# Tuning a nanobody against the YedF-like protein, one variant at a time

The target is a bacterial sulfurtransferase-like selenium metabolism protein, YedF.

Target sequence: MGEQPAPSCQAPAAGPRVVAMVASDRFGEGEEELGRILMRAFIKTLKDVDPRPGKVIFANAGVRLTTEGSDLIDDIRALESGGVEIISCGTCLDYYRLLDKLQVGVASNMYEIASTLVQADRIVRP

Starting nanobody, the binder: EVQLVESGGGLVQAGGSLGLSCSASGLTFSDNWMGWYRQAPGKQREFVARISTSGNTNYADTVKGRFTISRDNAKNTVYLQMNSLKPEDTAVYYCSSMIDTSPPYWGQGTLVTVSS

The predicted pose of the binder on its target:
């Protein structure tokens, strides 16, 4: 009694999906300088936490962290080299005129970003 | 019905140049981000280049300085000029189109073979 495979709804290949949604270059709300210090510390620490996010999404002002001028490029590249998927909001990059300055990861659209967040098992939003 | 049709693929010697084009129909071309991806045998499809609705461009590190993406909205066509080609550039090249709120559309691909 064979059943046809369901129409190409591939089950997610990964186990628990942890996604970090970095929507700002500052951690939380409050003093701007402290927020930047904390965001830098958060990103630098991600390689050492367990479970580590499988995807890190940068959107809004967060795309400043994946582009030229960011002091976090090497840390984010280390995450990518370790198998973490790095995604930046393409509309956000284009808005800030940073698309040609993206230094790590890939640009993607809101459809992929929203789909990723909806399918996540855990979302970390600093 | 959205259709993306690539052309310009072929055999070229290492160090040579090749221009790809992709004609789009069934979409409002000027509202779409256009791009090129490639897939070598046994490898995952990888990003090559993209161009936004405002004309901003982005390239994979492996092709920067050698490849140039451009678009002609009057002809509903996106181009990929490939210079200083290497055997590692051998792949099927796919045209893509994307608006912010939907999955991308894909062409059928055109084969580029770079011989040494």
């Amino acid at each position: 009694m064979g059943e046809q495979p369901a129409p190409s709804c591939q089950a997610p290949a990964a186990g628990p999906r942890v996604v970090a949604m970095v929507a700002s270059d500052r951690f939380g709300e409050g003093e701007e300088e402290l927020g930047r210090i904390l965001m830098r510390a958060f990103i630098k620490t991600l390689k050492d936490v367990d479970p580590r996010p499988g995807k890190v999404i940068f959107a809004n002002a967060g795309v400043r962290l994946t582009t030229e001028g960011s002091d976090l490029i090497d840390d984010i590249r280390a995450l990518e080299s370790g198998g973490v998927e790095i995604i930046s909001c393409g509309t956000c990059l284009d808005y800030y005129r940073l698309l040609d300055k993206l230094q790590v990861g890939v640009a993607s659209n809101m459809y992929e970003i929203a789909s990723t967040l909806v399918q996540a098992d855990r979302i970390v939003r600093p | 019905e959205v259709q993306l049709v690539e052309s310009g693929g072929g055999l070229v010697q290492a160090g040579g140049s090749l221009g790809l084009s992709c004609s789009a129909s069934g979409l409002t071309f000027s509202d779409n981000w256009m791009g090129w991806y490639r897939q070598a045998p046994g490898k995952q499809r990888e990003f090559v280049a993209r161009i936004s609705t405002s004309g901003n461009t982005n390239y994979a590190d492996t092709v920067k300085g050698r490849f140039t993406i451009s678009r002609d909205n009057a002809k509903n066509t996106v181009y990929l000029q490939m210079n200083s080609l290497k055997p590692e550039d051998t792949a099927v090249y796919y045209c893509s189109s994307m608006i912010d709120t939907s999955p991308p559309y894909w062409g059928q691909g055109t084969l580029v073979t770079v011989s040494s």

Every structure and every effect on binding described here was computed by a structure prediction model, not measured, and may not hold for the real molecules. Residues are numbered sequentially along each chain as shown.

## Variant 1: M98G and S102G

The variant M98G plus S102G was predicted to be strongly affinity-lowering, so the starting design remained the running best. Both positions lie in CDR3. In the starting design, the binder's Met98 packed against the target's Asn109, and Ser102 hydrogen-bonded to that same Asn109 through its own backbone. The variant gave no pose firm enough to read, so its new contacts are unknown. Glycine at 98 has no side chain to pack with, which may have hurt, but the two mutations were made together and cannot be separated here.

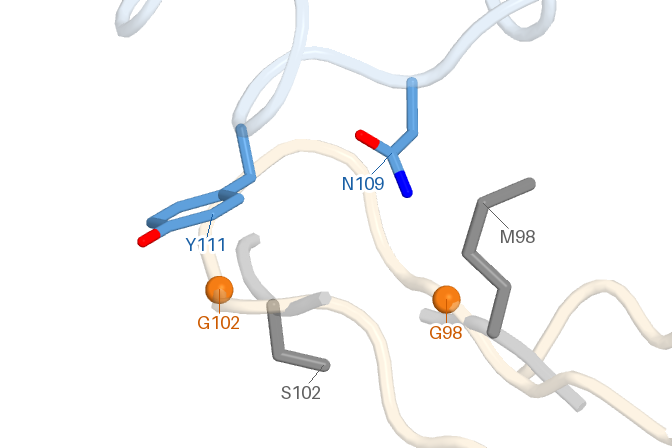
Close-up of M98G and S102G, with the old side chains in gray, the new ones in orange, and the target's Asn109 and Tyr111 in blue. Here and below, any dashes link polar atoms that lie close in one sampled model; some don't hold up in repeat predictions, and the text doesn't count them.

## Variant 2: T57I and S102V

With T57I and S102V in place, predicted binding fell, and neither mutation was kept. Thr57, in CDR2, had sat at the margin of the interface, only just within reach of the target's Leu99 and Asp100. Ser102 again contributed its backbone hydrogen bond to the target's Asn109. The model did not settle on a reliable pose for this variant, so the contacts cannot explain the drop. Both mutations did exchange a small hydroxyl-bearing side chain for a purely greasy one, which may suit these edge positions poorly.

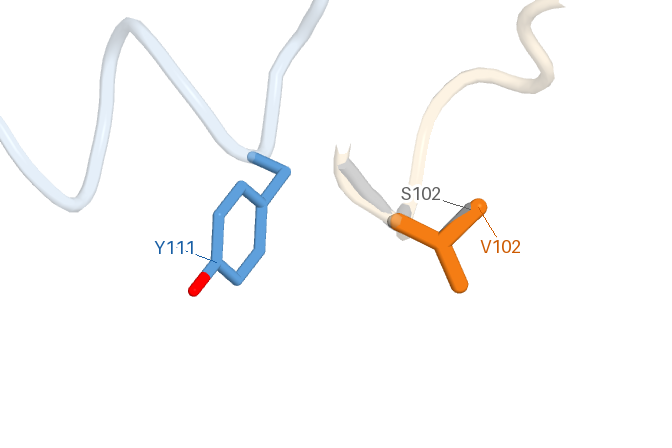
Close-up of S102V beside the target's Tyr111.

## Variant 3: R50H and S102G

For R50H with S102G, the predicted affinity change was an improvement over the running best, and both mutations were carried forward. Arg50, in CDR2, had used its side chain to hydrogen-bond to the backbone of the target's Ala107. His50 gave up that bond and packed against Ala107 instead. Gly102 kept the backbone hydrogen bond to the target's Asn109, as expected for a bond that never needed the serine side chain.

The pose also shifted. The binder's Phe47 now packed on the target's Val106, Asn58 on Leu102 and Trp106 on Gln4, while Asp100 lost its packing on Met110. A plausible reading is that the smaller, aromatic histidine let the binder settle more closely here, though the pair was not tested separately.

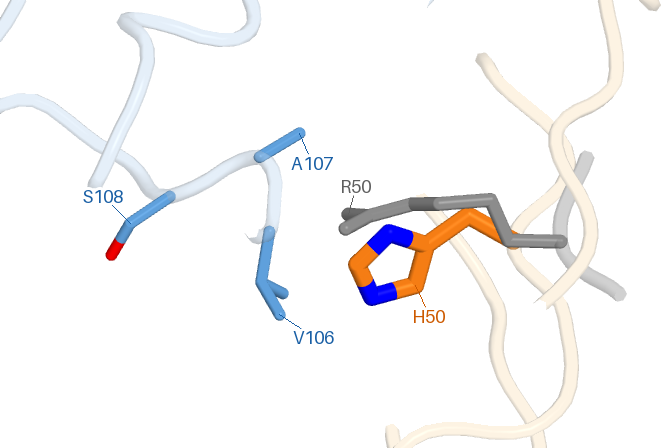
Close-up of R50H with the target's Val106, Ala107 and Ser108.

## Variant 4: T57V and T101E

Per the model, binding after T57V and T101E moved downward relative to the running best, and both were dropped. In the shifted pose, the binder's Thr57 had formed a backbone-to-backbone hydrogen bond with the target's Asp100. With Val57 that bond was no longer seen, leaving only slight contact with Leu99 and Asp100. In CDR3, Thr101 had lightly touched the target's Asn109 and Tyr111, and Glu101 kept only the faint contact with Tyr111. Valine lacks threonine's hydroxyl, which may have counted against it, but the new negative charge at 101 could equally be to blame.

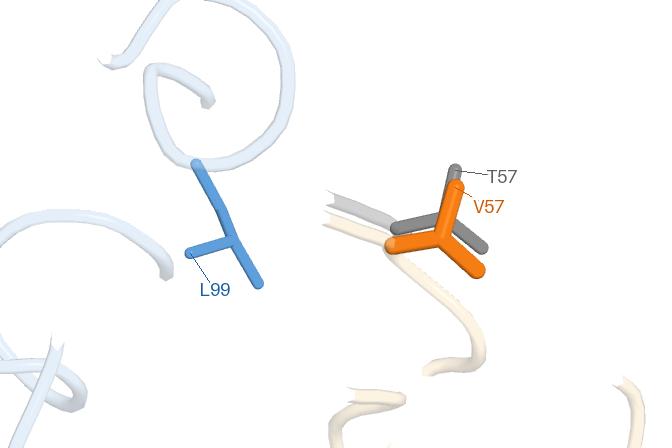
Close-up of T57V near the target's Leu99.

## Variant 5: S52D

Judged against the running best, S52D was predicted to confer diminished binding to the target, and Ser52 was retained. This CDR2 serine had hydrogen-bonded to the target's Asp94. Asp52 instead placed a second negative charge close to Asp94, although it did pack on Leu99.

The neighbors changed too. The binder's Ser54 and Asn56 both lost their hydrogen bonds to Asp94, and Asn56 also lost its packing on Leu99. Asn58 gained a side-chain hydrogen bond to the backbone of the target's Leu102, evidently too little to compensate. Because this mutation was made alone, the decline belongs to it, and repulsion between like charges is the likely cause.

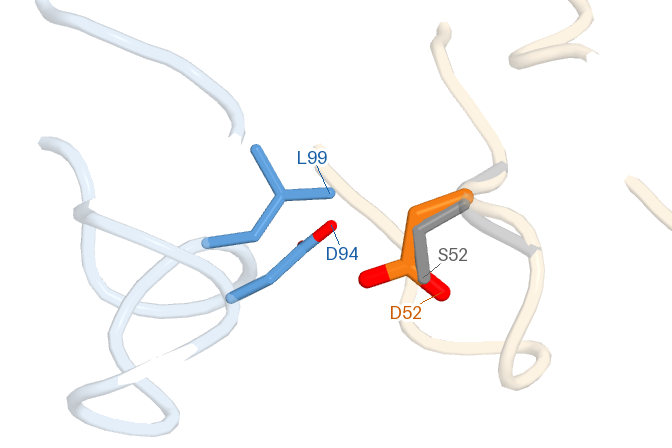
Close-up of S52D with the target's Asp94 and Leu99.

## Variant 6: T57S and Y105D

When T57S and Y105D were applied to the binder, binding was predicted to stay flat, and the running best was left unchanged. Ser57 no longer showed the backbone hydrogen bond to the target's Asp100 and made only marginal contact with Leu99 and Asp100. Tyr105, in CDR3, had no steady contact with the target, and neither did Asp105. Serine preserves threonine's hydroxyl in a smaller side chain, which may be why position 57 tolerated it. The level result also suggests that the backbone bond at 57 is not decisive by itself.

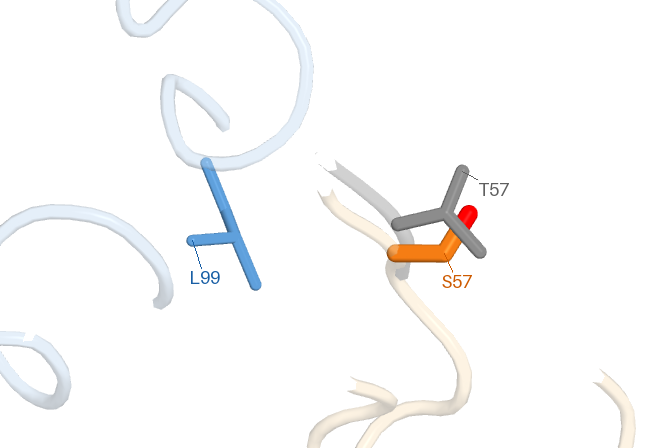
Close-up of T57S near the target's Leu99.

## Variant 7: W33H and S54W

The variant W33H plus S54W was predicted to be strongly affinity-lowering, and neither mutation was carried forward. The binder's Trp33, in CDR1, had packed across the target's Gly90, Asp94 and Leu99, while Ser54, in CDR2, had hydrogen-bonded to Asp94. No trustworthy pose emerged for the variant. Histidine offers less aromatic surface than tryptophan, and tryptophan at 54 puts bulk where a small polar residue had sat. Either change could have been damaging, and this pair does not show which mattered more.

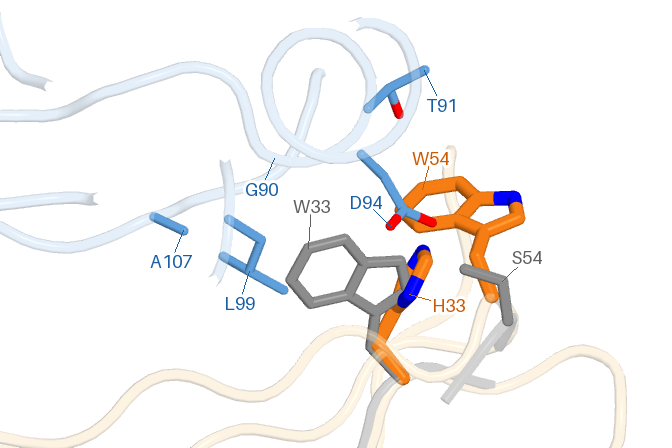
Close-up of W33H and S54W, with the variant laid onto the earlier design's pose, beside the target's Gly90, Thr91, Asp94, Leu99 and Ala107.

## Variant 8: S52T and I99W

With S52T and I99W in place, predicted binding fell sharply, so both original residues stayed. Ser52 had its hydrogen bond to the target's Asp94, and Ile99, in CDR3, bonded to the target's Asn109 through its backbone. The variant's pose was too uncertain to interpret. Threonine keeps serine's hydroxyl and adds little, so the much larger tryptophan at 99 is the more likely source of trouble, though that remains a guess without the single mutations.

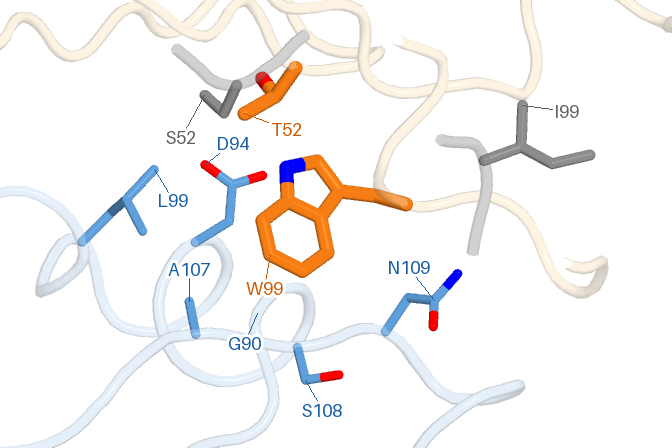
Close-up of S52T and I99W with the target's Gly90, Asp94, Leu99, Ala107, Ser108 and Asn109.

## Variant 9: T53V

For T53V, the predicted affinity change was no departure from the running best, and the mutation was not adopted. Thr53, in CDR2, only grazed the target's Asp94, and Val53 did the same. Nearby, the binder's Trp33 gained packing on the target's Ala107 and lost it on Asp94. A residue with so little contact probably has little influence, whether its side chain is polar or greasy.

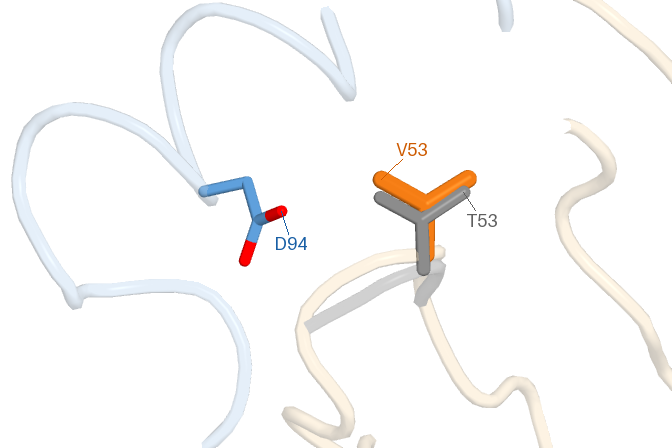
Close-up of T53V near the target's Asp94.

## Variant 10: D100E

Per the model, binding after D100E moved upward relative to the running best, and Glu100 was carried forward. Asp100, in CDR3, was already the busiest residue in the interface. It hydrogen-bonded to the target's Thr91, its side chain reached the backbone of Met110, and its own backbone bonded to Asn109, Met110 and Tyr111.

Glu100 kept all of these bonds and added packing on Asn109 and Met110. The binder's Trp106 lost its contact with the target's Gln4, apparently at little cost. Glutamate has the same negative charge on a longer side chain, so the extra reach probably explains the added packing.

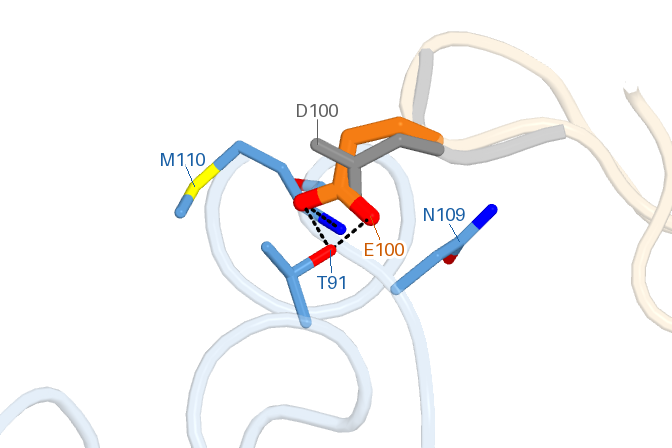
Close-up of D100E with the target's Thr91, Asn109 and Met110.

## Variant 11: N56R and P103F

Judged against the running best, N56R with P103F was predicted to confer greatly diminished binding to the target, and both were rejected. Asn56, in CDR2, had hydrogen-bonded to the target's Asp94 and packed on Leu99. Pro103, in CDR3, had packed on Tyr111. The predicted pose was not dependable enough to show what replaced those contacts. Arginine's positive charge might seem a good match for Asp94, yet it did not rescue the pair. One possible reason is size, since both mutations put a much larger side chain in place of a compact one.

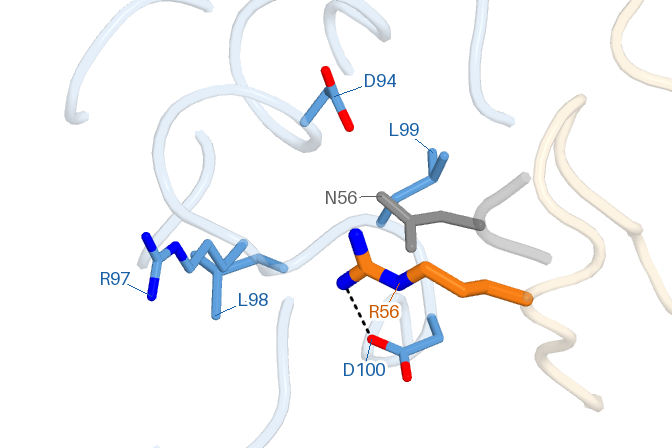
Close-up of N56R with the target's Asp94, Arg97, Leu98, Leu99 and Asp100.

## Variant 12: M98W

When M98W was applied to the binder, binding was predicted to go up, and Trp98 joined the running best. Met98 had packed on the target's Ser108 and Asn109, whereas Trp98 packed on Asn109 alone. The list of contacts therefore became shorter while the prediction improved. Tryptophan's broad aromatic surface may cover Asn109 more fully than methionine did. As the only mutation made, it accounts for the gain.

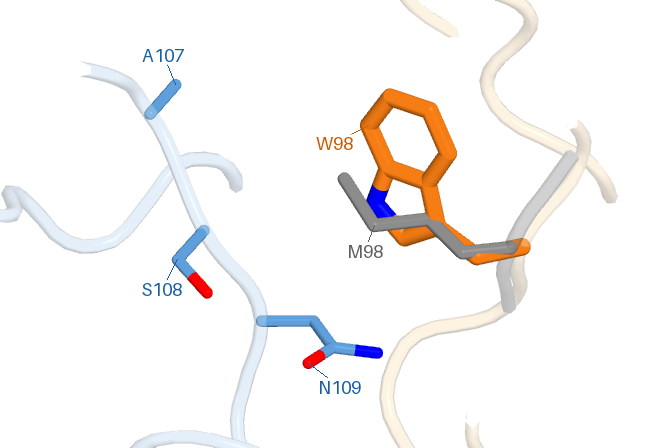
Close-up of M98W with the target's Ala107, Ser108 and Asn109.

## Variant 13: W98S and P104Q

The variant W98S plus P104Q was predicted to be strongly affinity-lowering, and the running best kept Trp98 and Pro104. Ser98 made only glancing contact with the target's Asn109, where Trp98 had packed firmly. Position 104, also in CDR3, had no steady contact with the target before or after. Losing the large aromatic surface at 98 is thus the likelier cause, although P104Q could have acted indirectly.

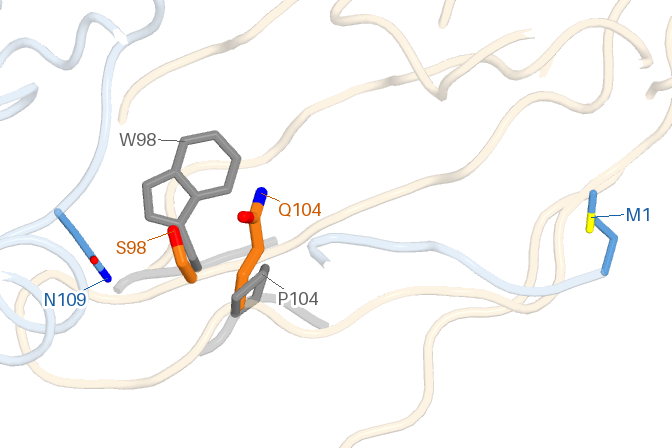
Close-up of W98S and P104Q with the target's Met1 and Asn109.

## Variant 14: N56G and S96T

With N56G and S96T in place, predicted binding rose, and both mutations were carried forward. On paper this looks surprising. Asn56 had hydrogen-bonded to the target's Asp94 and packed on Leu99, while Gly56 barely met Leu99. Position 96, at the start of CDR3, had no steady contact with the target as either serine or threonine. The one visible gain was that the binder's Trp33 now also packed on the target's Ala107. Removing the side chain at 56 may have given its surroundings room to adjust, but the contacts do not fully explain the improvement, and the pair leaves the credit undivided.

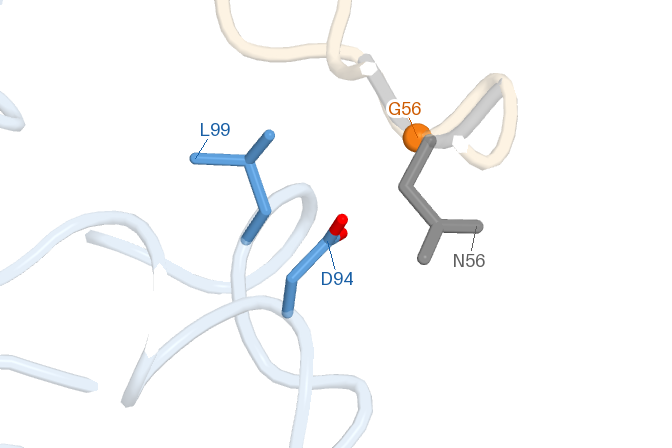
Close-up of N56G with the target's Asp94 and Leu99.

## Variant 15: W33A and W98L

For W33A with W98L, the predicted affinity change was a steep decline from the running best, and both tryptophans stayed. Trp33 had packed on the target's Gly90, Asp94, Leu99 and Ala107, and Trp98 on Asn109. The variant produced no pose that could be relied on. Each mutation swapped a large aromatic side chain for a smaller aliphatic one, and the loss of that surface is the probable reason, though the two effects cannot be divided.

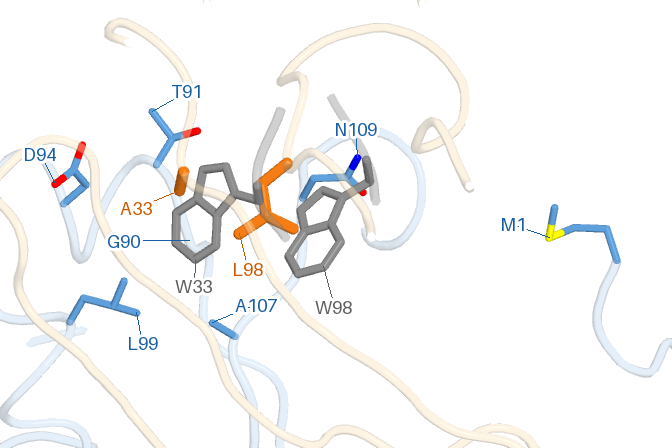
Close-up of W33A and W98L with the target's Met1, Gly90, Thr91, Asp94, Leu99, Ala107 and Asn109.

## The resulting design

The best design overall was the one reached with N56G and S96T. It carries R50H, N56G, S96T, M98W, D100E and S102G, and its predicted binding is far better than that of the starting nanobody.

Final nanobody: EVQLVESGGGLVQAGGSLGLSCSASGLTFSDNWMGWYRQAPGKQREFVAHISTSGGTNYADTVKGRFTISRDNAKNTVYLQMNSLKPEDTAVYYCTSWIETGPPYWGQGTLVTVSS

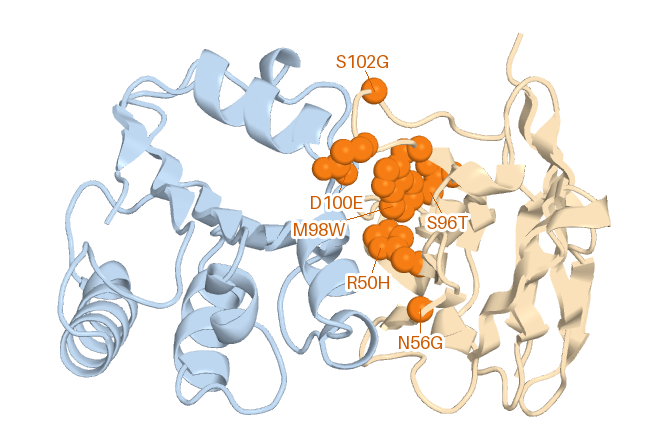
The whole final complex, with the target in pale blue, the binder in pale orange, and the side chains that differ from the start shown as orange spheres.

## What this target wants from a binder

The predictions favor large aromatic side chains at binder positions 33 and 98. Trp33 covers the target's Gly90, Asp94, Leu99 and Ala107, and both variants that replaced it did far worse, though always alongside another mutation. At 98, tryptophan beat methionine in a clean single test, while glycine, serine and leucine all appeared in pairs that failed.

Position 100 favors a negatively charged side chain with reach. Glutamate outdid aspartate on its own merits, keeping the hydrogen bonds to the target's Thr91 and Met110 while packing more closely.

Around the target's Asp94, small hydroxyl-bearing residues at 52 and 54 look best. Adding negative charge at 52 is the clearest thing to avoid, and bulk at 54 is suspect. At 56, glycine was accepted in an improving pair, while arginine belonged to a failing one, so compactness seems safer than an attempt at charge pairing. At 57, a hydroxyl-bearing residue seems preferable to a greasy one, again judging only from pairs.

Histidine at 50, packed on the target's Ala107, and glycine at 102 arrived together in an improvement, so their shares are unknown. Position 102 needs its backbone more than its side chain, since glycine preserved the bond to Asn109. Ile99 also bonds to Asn109 through its backbone, and Pro103 packs on Tyr111. Large aromatic replacements at either position appeared only in failing pairs and are best approached with caution. Phe47 and Asn58 also contribute packing, but neither was varied, so their preferences remain open.